User: What is the target? Here are the starting sequences, with each antibody chain numbered sequentially.

Target: MVLPSVIIIGGVCGSGKSTIGKELAERIGYAFLDADDLHTDEAKAKMGRAESLSDAERMPWLARISEILNANTDEKFVVACSALKRKYRSALLNGKRSERDKAIVMLVVPEEILRQRTAQRRGHFANTNLIPSQLDDLELPSQNEQEESRVVIVDGTQKVDEIVEESIRKTEN

Antibody Fv, heavy (VH) and light (VL): VH: DVQLQESGPGLVKPSQSLSLTCTVTGYSNPDYYQYNWIRQFPGNKLEWMGYIFNDGATFYNPSLKSRISITRDTSKNQFFLQLNSVTTEDTATYYCAIRQNPLDYWGQGTLVTVSA VL: DIVLTQSPTIMSVSPGEKVTLTCSASSSHSSHRHYWYQQKPGSSPKVWIYSKSKLASGVPARFSGSGSGTSYSLTISSMEAEDAASYFCLQNRFKSATFGGGTKLELK

Reply: It is a gluconokinase from Heteroderinae, possibly just one domain of the protein. All structures and binding effects discussed here are computed, not measured.

User: Where does the antibody sit?

Reply: Against a target helix carrying R64, E67, I68 and A71, and the neighboring strand residues A31, L33 and F77. Target L38 adds nonpolar surface, while D37, D41, E75 and K96 supply charges. Residues labelled heavy or light are the antibody's, and the rest are the target's. The starting design is the first baseline.

User: What does heavy D55Q with light H32D/R33H do? Heavy D55 forms a salt bridge with R64, light H32 has no steady contact, and light R33 lies against A31 and pairs with E75.

Reply: The set is predicted to be harmless, with little change, and the baseline stays. The antibody binds in a different pose. Heavy Q55 rests on A63, R64 and E67, with a backbone hydrogen bond to E67. Light D32 grazes D74, and light H33 meets D74 and E75. These contacts may offset the lost salt bridges.

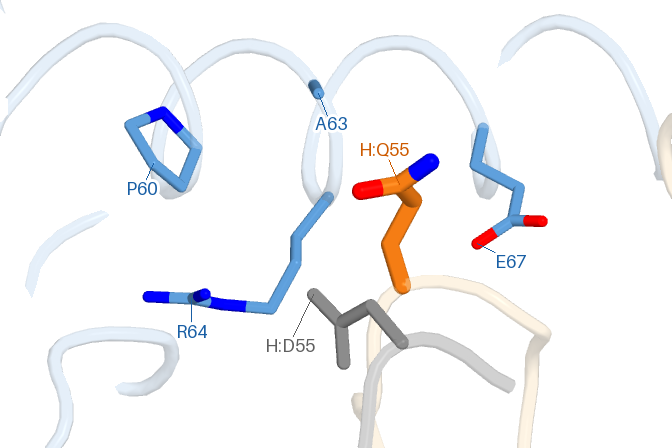
Heavy D55Q near target P60, A63, R64 and E67, with the old side chain gray, the new one orange and the target blue. The close-ups each come from a single predicted structure, whose polar contacts are dashed; a bond that most other predictions lack is treated as absent in the text.

User: And heavy Y51R/N54H? Heavy Y51 just brushes L38, and heavy N54 hydrogen-bonds to E67.

Reply: Predicted affinity is far lower, and no reliable pose emerges. Arginine may fit poorly beside nonpolar L38, or histidine may spoil the bond to E67, but the pair cannot be separated.

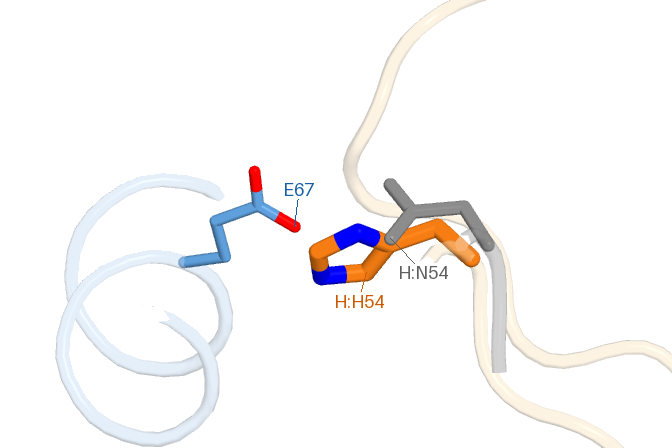
Heavy N54H near target E67, with the mutant laid onto the earlier pose.

User: What about heavy N101L with light F94I? Heavy N101 hydrogen-bonds to N72 and E75, and light F94 nestles against L33, I68 and F77.

Reply: This mutant is predicted to be very harmful, leaving the placement uncertain. Leucine's side chain cannot hydrogen-bond, and isoleucine lacks the ring's broad face, so either could be responsible.

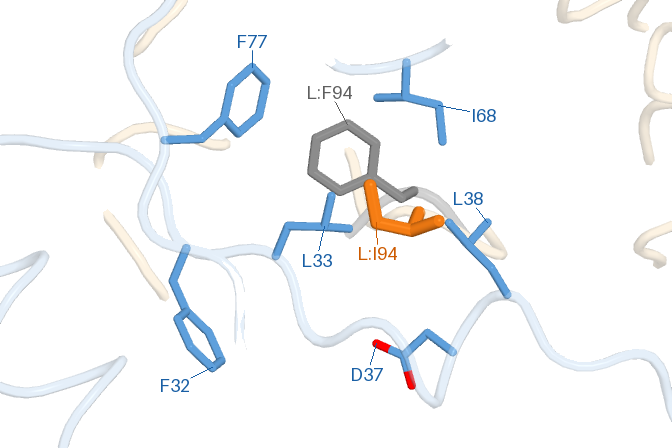
Light F94I among target F32, L33, L38, I68 and F77.

User: Suppose heavy D55E is paired with light F94L, changing the partners of R64 and of that nonpolar patch.

Reply: Predicted affinity falls steeply, with no dependable pose. Both mutations preserve the general chemistry, which suggests that length or shape matters at one or both positions.

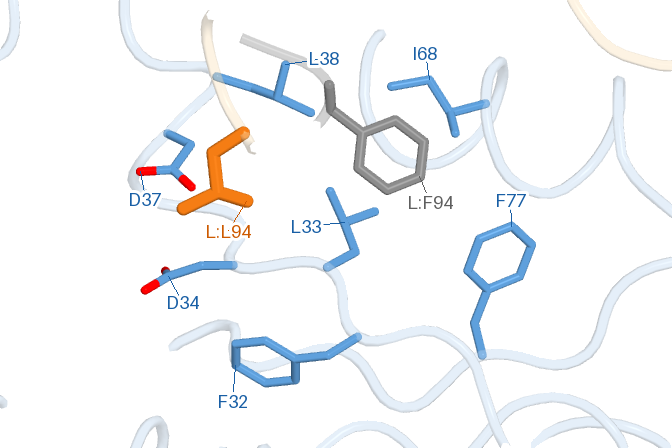
Light F94L near target L33, L38, I68 and F77, with the mutant laid onto the earlier pose.

User: How does light F94I fare alone, replacing the ring against L33, I68 and F77?

Reply: By itself it is predicted to be very harmful, and the antibody has no clear placement. A smaller, branched side chain probably cannot cover the patch as phenylalanine does. This could account for the earlier loss alongside heavy N101L, whose own effect remains unknown.

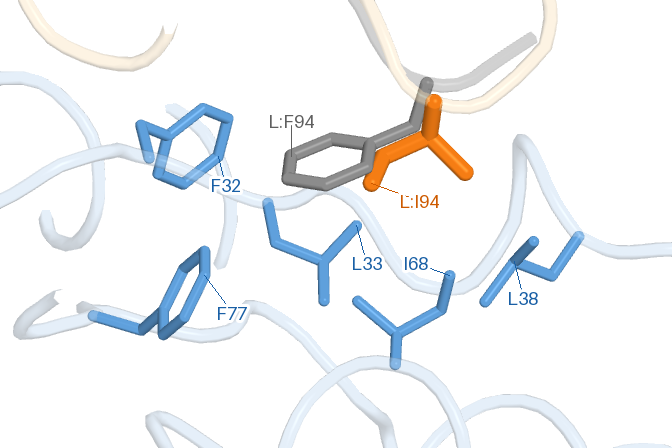
Light F94I beside target F32, L33, L38, I68 and F77.

User: And heavy D55N alone, at the salt bridge with R64?

Reply: Predicted affinity is much lower, without a trustworthy pose. Asparagine keeps the size but drops the charge, so the salt bridge likely matters in this arrangement. Neutral glutamine was tolerated here, but with other mutations and a different pose.

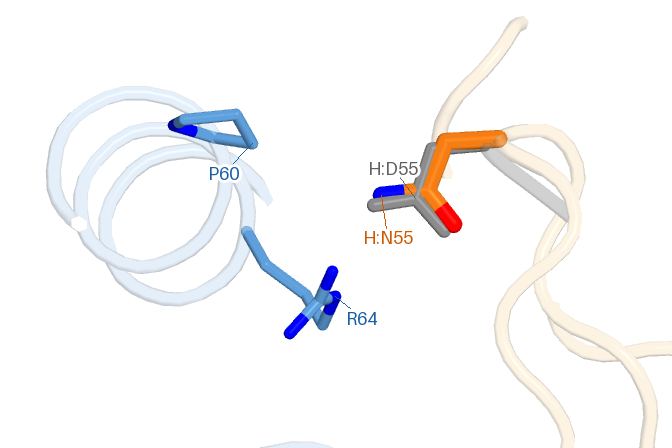
Heavy D55N near target P60 and R64, with the mutant laid onto the earlier pose.

User: Heavy Q100 makes no steady contact with the target. What does heavy Q100R do?

Reply: It is predicted to be helpful and becomes the baseline. Heavy R100 makes no steady contact either, so the contacts do not explain the gain. A positive charge might suit the acidic surface around D74 and E75, but that is conjecture.

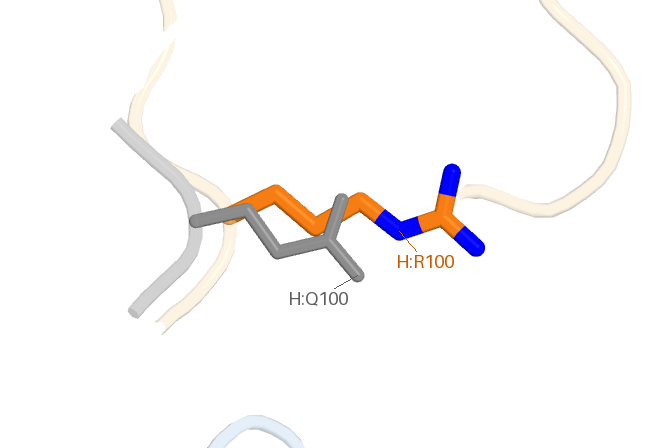
Heavy Q100R, with no target residue close enough to be drawn.

User: What about heavy F59Y with light R33K? Heavy F59 leans on L38 and R64, while light R33 touches A31 and pairs with E75.

Reply: Against the new baseline, predicted affinity is far lower, and the pose is unresolved. The added hydroxyl may be unwelcome near L38, or the shorter lysine may meet E75 less well.

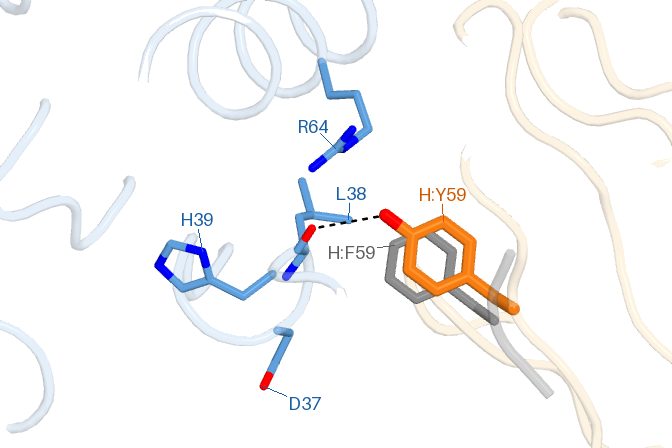
Heavy F59Y near target D37, L38, H39 and R64.

User: And heavy F53L with light H32R? Heavy F53 lies along R64, E67 and I68, and light H32 now rests on G29, Y30 and A31.

Reply: The combination is predicted to be very harmful, yielding no convincing pose. Each mutation removes a flat ring from the target surface, so lost packing is plausible on either chain.

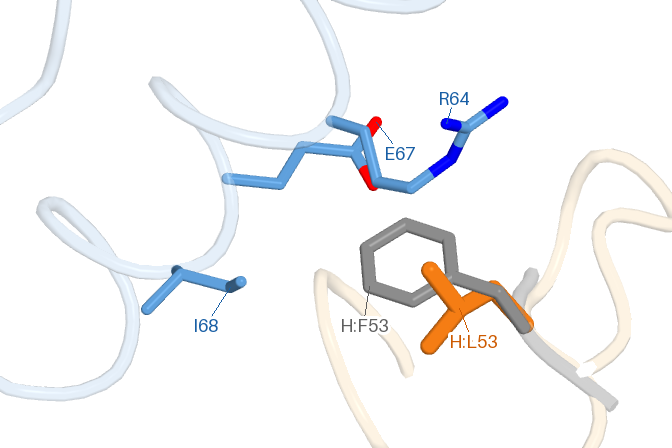
Heavy F53L near target R64, E67 and I68, with the mutant laid onto the earlier pose.

User: What happens with heavy F59M/N101S? Heavy F59 contacts L38 and R64, and in this baseline heavy N101 hydrogen-bonds to N72 and D74.

Reply: Predicted affinity is higher, and both mutations are carried forward. Heavy M59 keeps the contact with L38. Heavy S101 touches N72, hydrogen-bonds to D74 and forms a backbone-to-backbone bond with A71. Heavy N54 and D55 also gain packing on E67 and R64, respectively. The small serine may let its loop settle closer, though neither mutation can take sole credit.

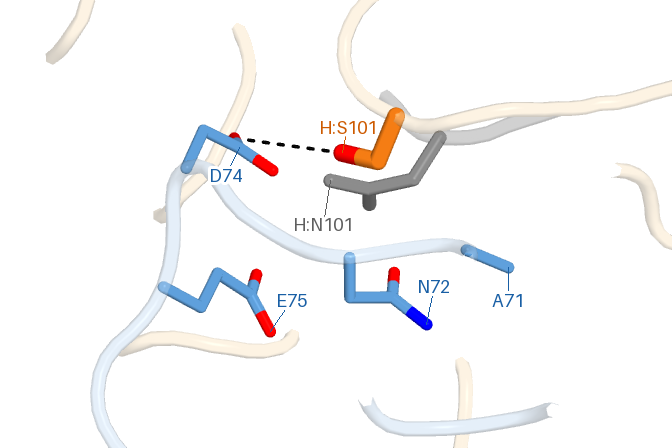
Heavy N101S beside target A71, N72, D74 and E75.

User: How about heavy Y32E/M59F with light R33Q? Heavy Y32 touches N70, heavy M59 touches L38, and light R33 now contacts only A31.

Reply: Together they are predicted to be helpful, making this mutant the baseline. Heavy E32 forms a salt bridge with K96, and the restored heavy F59 covers L38 and H39. Light Q33 lies on A31 and F32 and hydrogen-bonds to the F32 backbone.

Elsewhere, heavy F53 reaches L38, heavy R100 bonds to the A71 backbone, and light S31 gains a backbone bond to E26. Heavy S101 loses its bonds to A71 and D74, and light S51 its bond to E75. The new charge pair and backbone bonds plausibly outweigh these losses, but each mutation's share is unknown.

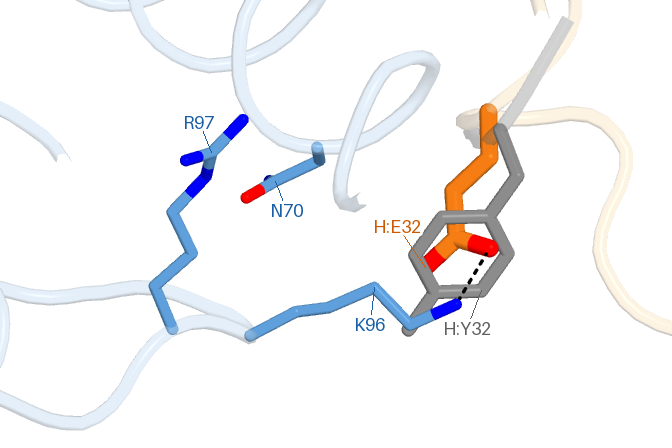
Heavy Y32E near target N70, K96 and R97.

User: What does heavy D55S with light Y50R do? Heavy D55 still pairs with R64, and light Y50, in the framework, rests against E75.

Reply: Predicted affinity drops sharply, and no pose is well supported. Arginine could in principle pair with E75, but serine gives up the charge facing R64. That fits the heavy D55N result, although light Y50R may contribute.

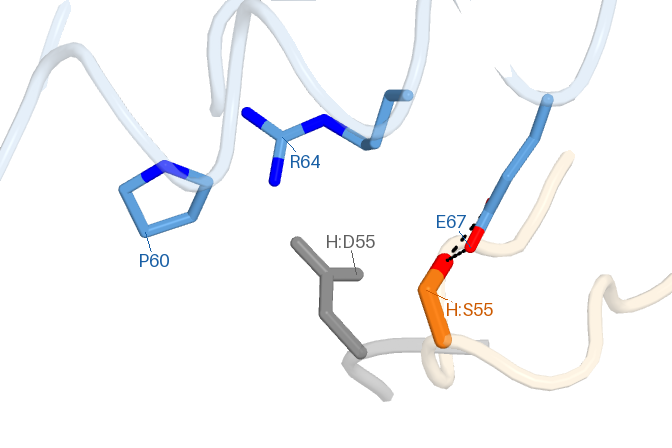
Heavy D55S near target P60, R64 and E67.

User: And heavy F59Y alone, where the ring now covers L38 and H39?

Reply: It is predicted to be harmful. Heavy Y59 hydrogen-bonds to the L38 backbone in place of that packing. Heavy S101 regains its bonds to A71 and D74, but heavy F53 leaves L38, and the bonds from heavy R100 to A71 and the light S31 backbone to E26 disappear. Accommodating the hydroxyl seems to cost more than its new bond returns.

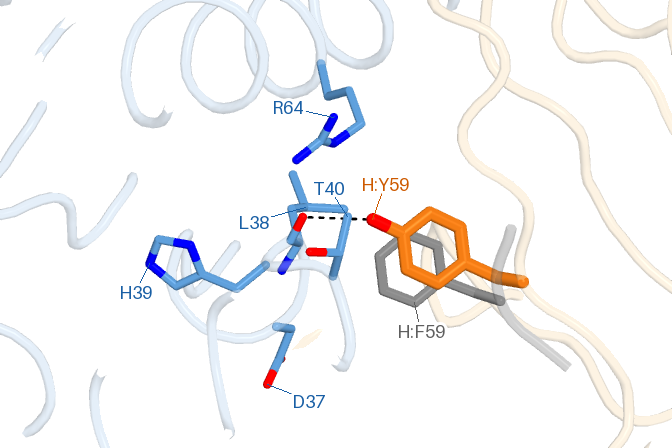
Heavy F59Y among target D37, L38, H39, T40 and R64.

User: What about light K54N/F94I/K95N? Light K54 bonds to the D74 backbone, light F94 contacts A31, I68 and F77, and light K95 lies on D37 and L38.

Reply: Predicted affinity is lower, and the pose shifts. Light N54 has no steady contact, light I94 moves to L33, D37 and L38, and light N95 bonds to the D37 backbone. Light Q33 gains a bond to E75, while light S31 loses E26 and heavy Q34 its packing on A71. Isoleucine again seems a poor substitute for the ring, though removing lysines near acidic residues may also matter.

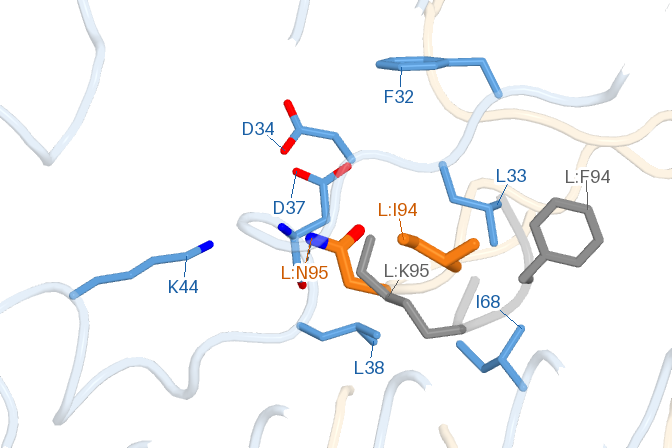
Light F94I and K95N near target L33, D37, L38, K44 and I68.

User: Heavy F53 now packs against L38, R64, E67 and I68. How does heavy F53H compare?

Reply: That single mutation is predicted to be very harmful, with no credible pose. Histidine is smaller and more polar, and probably suits L38 and I68 poorly. Together with the leucine mutant, this suggests a need for a large nonpolar ring.

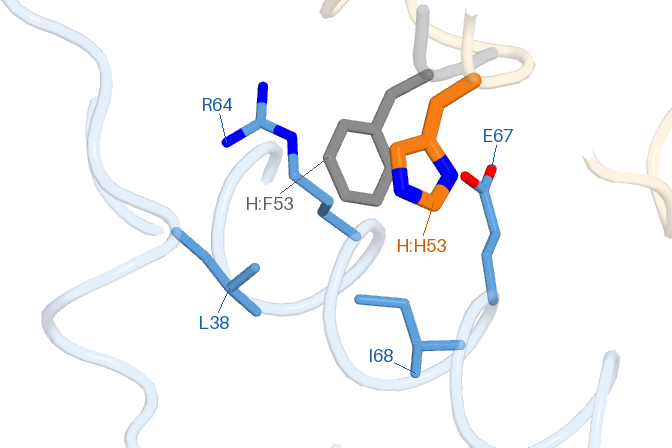
Heavy F53H near target L38, R64, E67 and I68.

User: And heavy Y33F/S101D/P102I? Heavy Y33 grazes E67, heavy S101 hydrogen-bonds to E75, and heavy P102 sits against D74.

Reply: Predicted affinity is far lower, in a shifted pose. Heavy F33 still only grazes E67, and heavy D101 and I102 merely skim the stretch from A71 to D74. Heavy Q34 and R100 lose contacts with A71, while light S30 and S31 find new ones at K22, F32 and D34. Aspartate may be repelled by D74 and E75, and removing proline may reshape the loop.

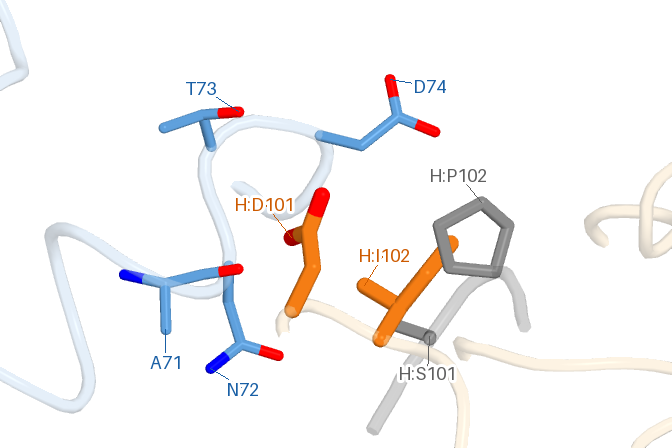
Heavy S101D and P102I near target A71, N72, T73 and D74, with the old binder laid onto the new pose.

User: What about heavy R100F with light Y35L? Heavy R100 hydrogen-bonds to the A71 backbone, and light Y35 to E75.

Reply: The pair is predicted to be harmful. Neither new residue holds a steady contact. Heavy R99 takes over the bond to A71, and heavy Q34 moves from A71 to E67 and I68, while heavy P102 leaves D74 and light F94 leaves A31. Losing hydrogen-bond donors along this polar edge is the likely cost.

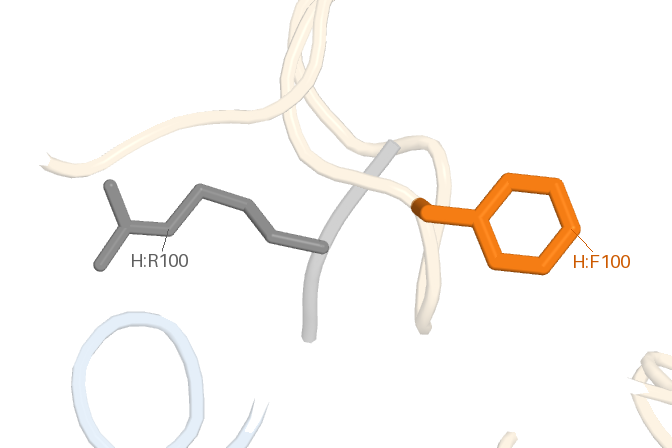
Heavy R100F, with the old binder laid onto the new pose and no target residue close enough to be drawn.

User: Which design comes out best overall?

Reply: The one carrying heavy Y32E/Q100R/N101S and light R33Q, with heavy F59 restored. Its predicted affinity is far higher than the starting design's, and its interface is confidently modelled.

Final sequences: VH: DVQLQESGPGLVKPSQSLSLTCTVTGYSNPDEYQYNWIRQFPGNKLEWMGYIFNDGATFYNPSLKSRISITRDTSKNQFFLQLNSVTTEDTATYYCAIRRSPLDYWGQGTLVTVSA VL: DIVLTQSPTIMSVSPGEKVTLTCSASSSHSSHQHYWYQQKPGSSPKVWIYSKSKLASGVPARFSGSGSGTSYSLTISSMEAEDAASYFCLQNRFKSATFGGGTKLELK

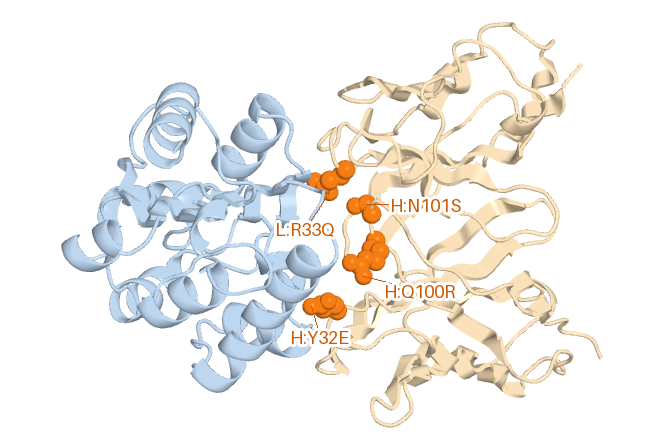
The final complex, with the target pale blue, the binder pale orange and side chains that differ from the start as orange spheres.

User: So what does this target want from a binder?

Reply: The predictions favor phenylalanines on its nonpolar surface: heavy F53 against L38 and I68, light F94 against A31, I68 and F77, and heavy F59 against L38 and H39, where methionine also appears workable. They favor aspartate at heavy 55 facing R64, and arginine at heavy 100 near the A71 backbone.

With less certainty, since these mutations came in groups, they favor glutamate at heavy 32 for K96, serine at heavy 101 beside the acidic loop, and glutamine at light 33 for the F32 backbone. Hydrogen bonds from heavy N54 to E67 and light Y35 to E75 look worth keeping.

The predictions argue against smaller replacements for heavy F53 or light F94, a hydroxyl on heavy F59, and neutralizing heavy D55 in this pose. More tentatively, they disfavor adding negative charge or removing hydrogen-bond donors near D74 and E75.